Q: The target is a response regulator from Cyanobacteriota containing a CheY-like receiver domain and a GGDEF domain. Its sequence, which may cover only one domain, is: MSPSTVNCEPFATVEPETSPERLIQELAQLRLELEILQREKLDLEIMLENITEHADAIEVELRARNQDVQELNERLALANKELEQLASVDGLTGIANRRRFDMTLEREWKRLTRAQKPFSLILGDIDYFKRYNDTYGHQAGDYCLQKVCQACHACAKRATDLAARYGGEEIALILPDTDSIGAMYIAQEIRQRIRELNIKHEASPIGRTLSMSLGVATVIPHNRIQPTLLVNQADMALYQAKQNGRNRIILFDKSL

The starting binder is a nanobody, numbered sequentially along its chain: QWQLVESGGGLVQAGGSLRLSCTASGFTVSKYIVGWYRQTAGNEREWVAFIFDNGATFYADSVEGRFTISRDNAKNTVYLQMNSLKPEDTAVYYCAAADPENVSSGSVTYWGQGTPVTVSS

A: All structures, and all verdicts on whether binding rises, falls or holds, are computed rather than measured.

Q: Is the S107L variant predicted to bind better, worse or the same as the starting design?

A: Worse, so the start remains the reference, the best design so far. In the binder's CDR3, S107 hydrogen-bonds to the target's D179, while leucine only grazes it. Trading a hydroxyl for a hydrocarbon beside a carboxylate is the likely cost.

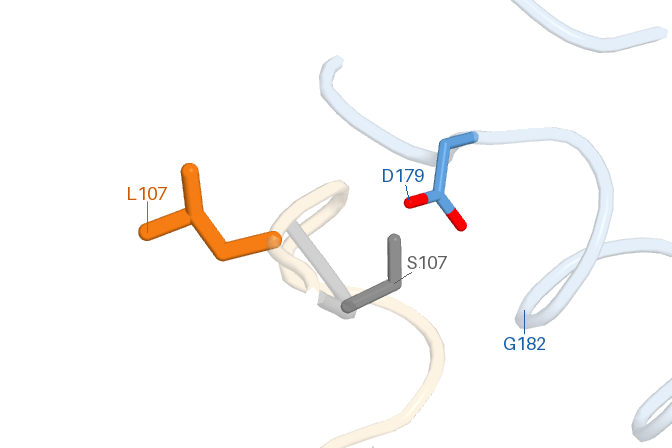
S107L near target D179 and G182, with the old side chain gray, the new one orange and target residues blue. In every panel, a dashed line is a polar contact in that particular model; a bond that most other predictions lack is treated as absent in the text.

Q: If we make P100D, do we lose affinity?

A: Yes, predicted affinity falls sharply. P100 in CDR3 rests against the target's Y185, and with aspartate there the binder cannot be placed reliably. Proline's rigidity and nonpolar ring probably suit that aromatic neighbor much better than a charge does.

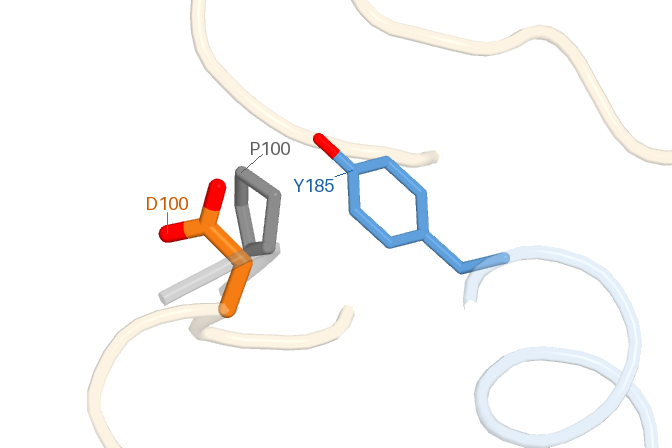
P100D beside target Y185, with the variant laid onto the earlier design's pose.

Q: How's binding affected by G106S?

A: Positively, in the prediction, and this variant becomes the reference. Neither glycine nor serine at this CDR3 position touches the target consistently, so contacts don't explain the gain. Serine may help by making the loop less flexible.

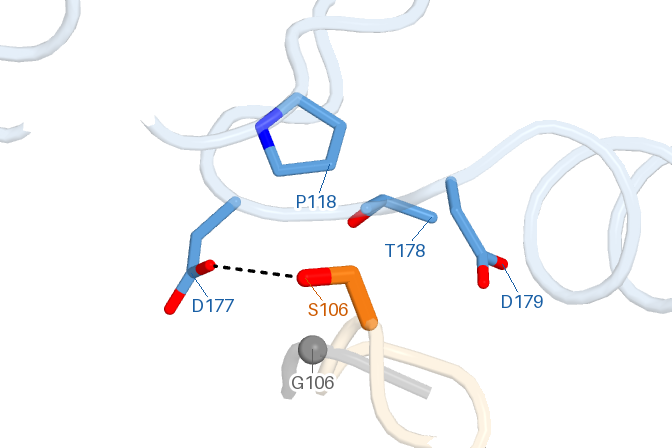
G106S with target P118, D177, T178 and D179.

Q: Is T57I better, worse or the same as that reference for binding?

A: About the same, as modelled, so it isn't kept. This CDR2 position makes no lasting contact with the target as either threonine or isoleucine, which fits the lack of effect.

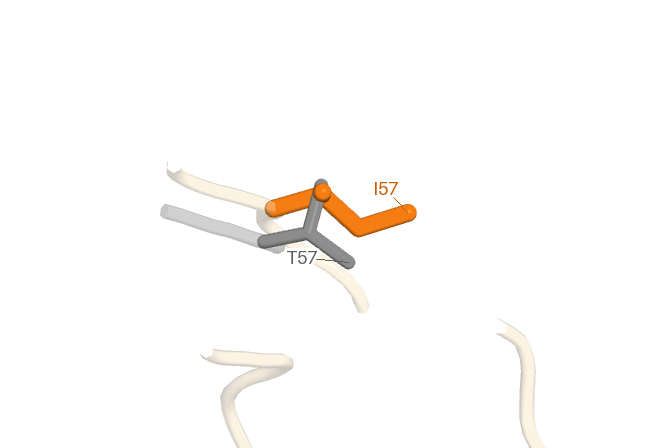
T57I, with no target residue close enough to be drawn.

Q: Does S104D cost us affinity?

A: Yes, computed affinity falls. S104 in CDR3 brushes the target's R158, D177 and T178, whereas aspartate settles against R158. That pairing looks attractive, but the target's acidic D177 is also nearby and may make an added negative charge unwelcome.

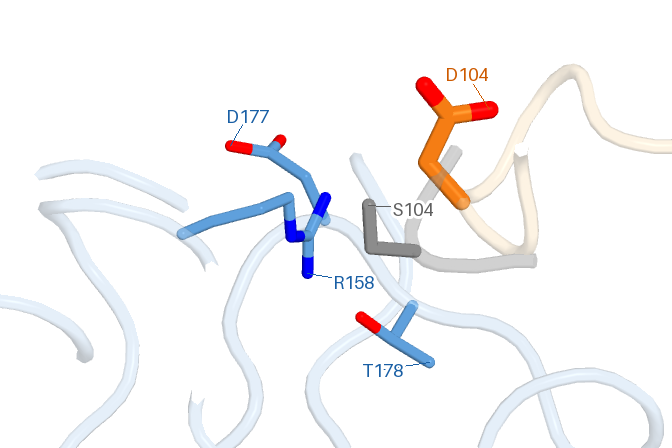
S104D with target R158, D177 and T178.

Q: How's binding affected by A56L, S106T and S107A together?

A: Negatively, by prediction, so the reference still carries only G106S. In CDR2, residue 56 lies against the target's Q188 as either alanine or leucine. In CDR3, T106 gains faint contact with target D177, T178 and D179, while A107 loses serine's light touch on D179. This trial cannot assign the loss to any one substitution.

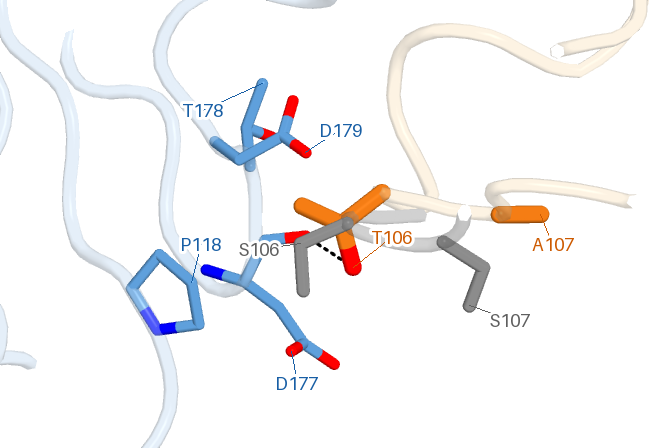
S106T and S107A with target P118, D177, T178 and D179.

Q: Would F50V bind better, worse or the same?

A: Better, the prediction says, and it joins the reference. F50 in CDR2 sits against the target's I181 and M184, and valine keeps only I181. The binder's W47 gains contact with I181, while its I33 and Y37 lose theirs. The smaller side chain may let this hydrophobic patch settle differently, though the contacts offer no clear reason for a gain.

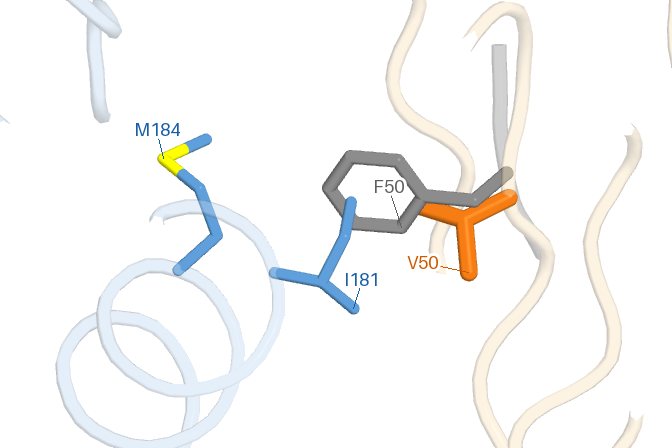
F50V with target I181 and M184.

Q: If we make V50F, T57I and V108S, do we lose affinity?

A: No, we gain predicted affinity, and all three pass into the reference. The binder shifts on the target, and the restored F50 meets target S180, I181, M184 and L251. Binder I33 regains I181, and framework Y37 hydrogen-bonds to S180 and the backbone of I181. In exchange, binder W47 leaves I181, and binder D53 loses its hydrogen bond and packing with target Y185.

Neither position 57 nor position 108 in CDR3 has a stable target contact, before or after. Yet this design differs from the neutral T57I variant only by V108S, which suggests that serine helps indirectly, perhaps through the loop's shape.

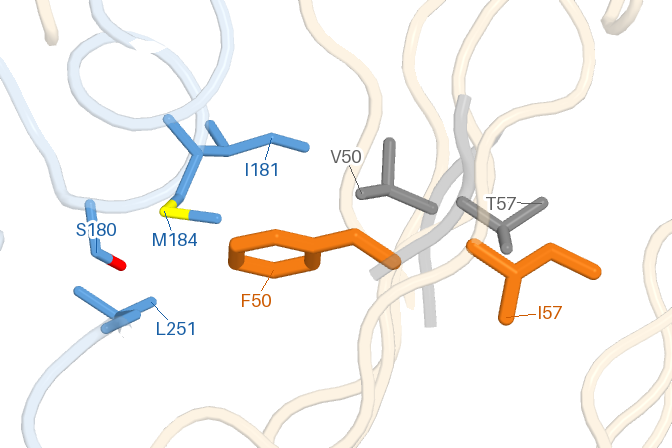
V50F and T57I with target S180, I181, M184 and L251.

Q: How's binding affected by A98I?

A: It isn't, really, as far as the prediction goes, and the reference stands. A98 in CDR3 nestles against the target's I181. Isoleucine only skims that residue despite its size, while binder S106 gains packing against target D177. The two changes may offset each other.

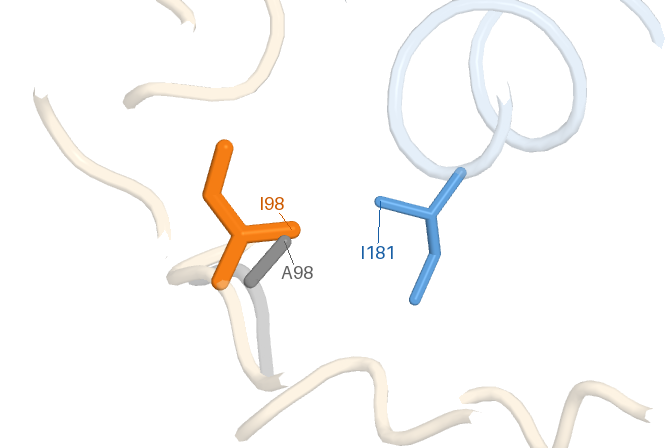
A98I beside target I181.

Q: Is a variant with A96M, A98M and S105Y better, worse or the same?

A: Far worse for predicted binding. Among these CDR3 substitutions, both methionines lose the alanines' contact with target I181, and M98 just reaches target D179. Y105 lies against target P118 and D179 and forms a backbone-to-backbone hydrogen bond with D177. Binder D53 recovers target Y185, but binder I33 leaves I181 and Y37 loses both hydrogen bonds. The combined bulk may pry the binder away from I181, though no single substitution can be blamed.

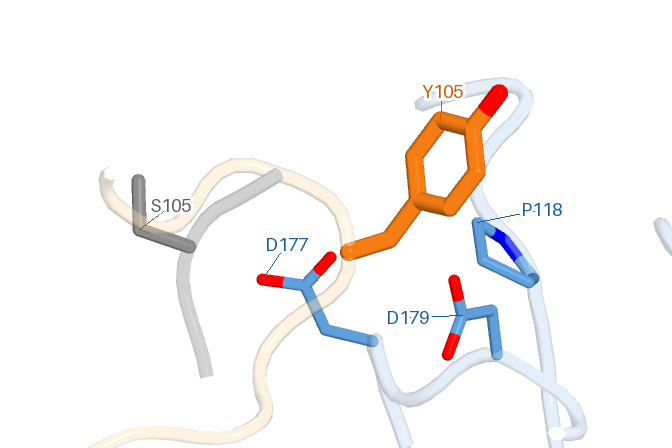
S105Y with target P118, D177 and D179, with the old binder laid onto the new pose.

Q: Do we lose affinity with S105R?

A: Yes, it is expected to fall. Binder S105 lightly touches the target's R158 and D177. Arginine presses against R158, bringing two positive charges together, so repulsion is the likely cause.

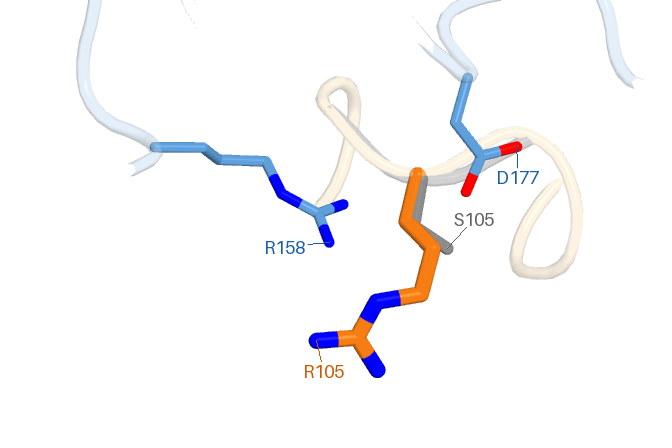
S105R with target R158 and D177.

Q: What does P100L do to binding?

A: It lowers predicted binding greatly. Leucine still lies against the target's Y185, and binder Y37 gains packing with target I181. Further along CDR3, however, V103 loses target I186 and S106 loses target D179. Since aspartate and leucine both fare so badly here, proline probably matters for the loop shape it imposes as well as for its nonpolar surface.

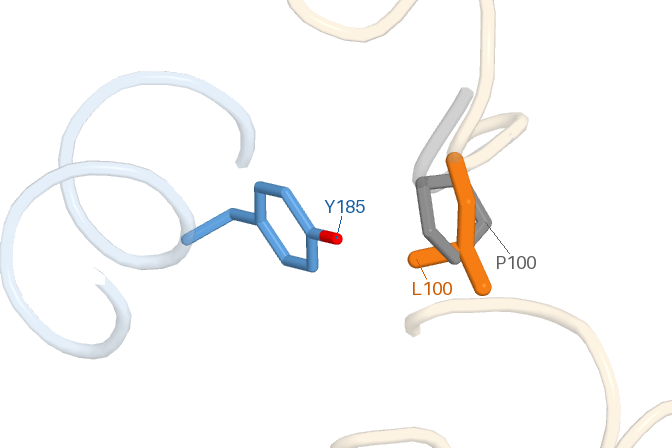
P100L beside target Y185.

Q: Is V34A better, worse or the same as the reference?

A: About the same in computed binding, so it isn't carried forward. This CDR1 residue has only marginal contact with target I181 either way, and its side chain seems to contribute little to the interface.

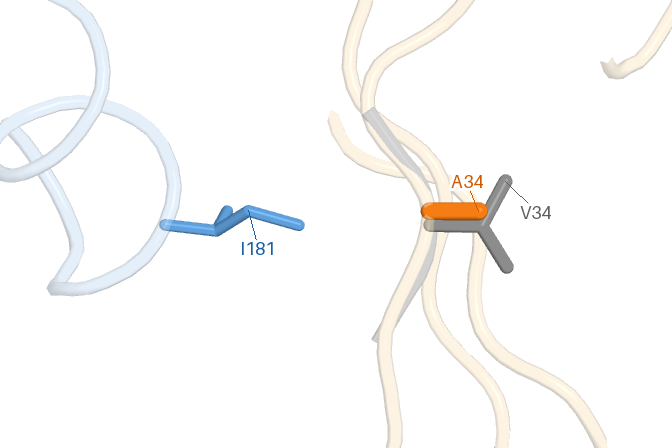
V34A beside target I181.

Q: If we make T109Y, do we lose affinity?

A: Yes, modelled affinity drops steeply. T109 in CDR3 hydrogen-bonds to the target's D179, and tyrosine keeps such a bond and adds packing. Binder D53 and A56 also gain contacts with target Y185 and Q188, respectively. But binder I33 loses target I181, and Y37 loses its hydrogen bonds to S180 and I181. The large ring may displace the binder from contacts worth more than those it adds.

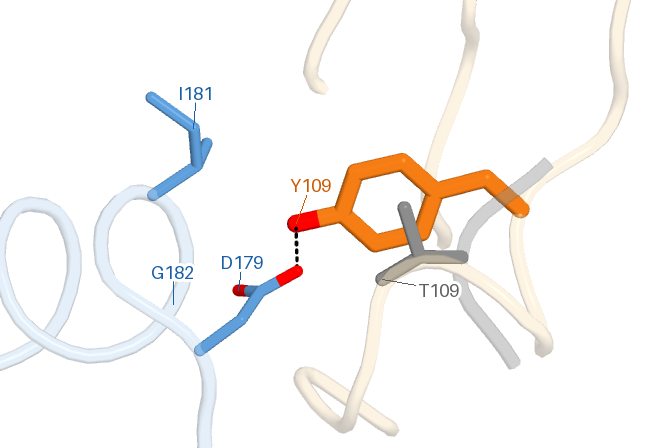
T109Y with target D179, I181 and G182.

Q: Which design comes out best overall?

A: The one carrying T57I, G106S and V108S, with F50 as at the start. It is predicted to bind far better than the starting design, and its interface is modelled with confidence: QWQLVESGGGLVQAGGSLRLSCTASGFTVSKYIVGWYRQTAGNEREWVAFIFDNGAIFYADSVEGRFTISRDNAKNTVYLQMNSLKPEDTAVYYCAAADPENVSSSSSTYWGQGTPVTVSS

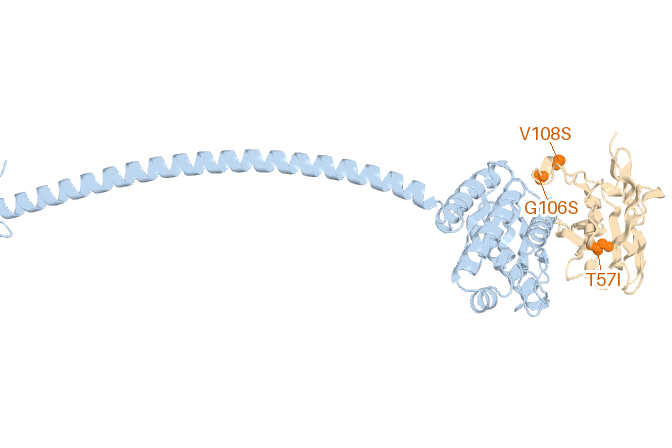
The whole final complex, with the target pale blue, the binder pale orange and side chains that differ from the start as orange spheres.

Q: So what does this target want from a binder?

A: The predictions favor nonpolar and aromatic side chains over the target helix bearing I181, M184 and Y185. The binder's I33, F50 and A98 surround I181, its F50, F52 and F58 cover M184, and its I33, F52, P100 and V103 meet Y185. Position 50 depends on context, since valine is preferred in the earlier background. In the framework, Y37 hydrogen-bonds to target S180 and I181, while W47, A60, D61 and S62 engage the target's tail between L251 and L256.

Beside the target's acidic loop, the predictions favor small hydroxyl-bearing residues. In the best design, binder S106 hydrogen-bonds to target D177 and T109 to D179, while the backbone of binder S104 bonds to nearby target R158. Serine at binder position 108 appears to help without steady contact.

They also favor keeping the binder's P100 and avoiding aspartate at 104, arginine at 105, leucine at 107 and tyrosine at 109, along with any added CDR3 bulk that costs I33 and Y37 their hold on the target helix.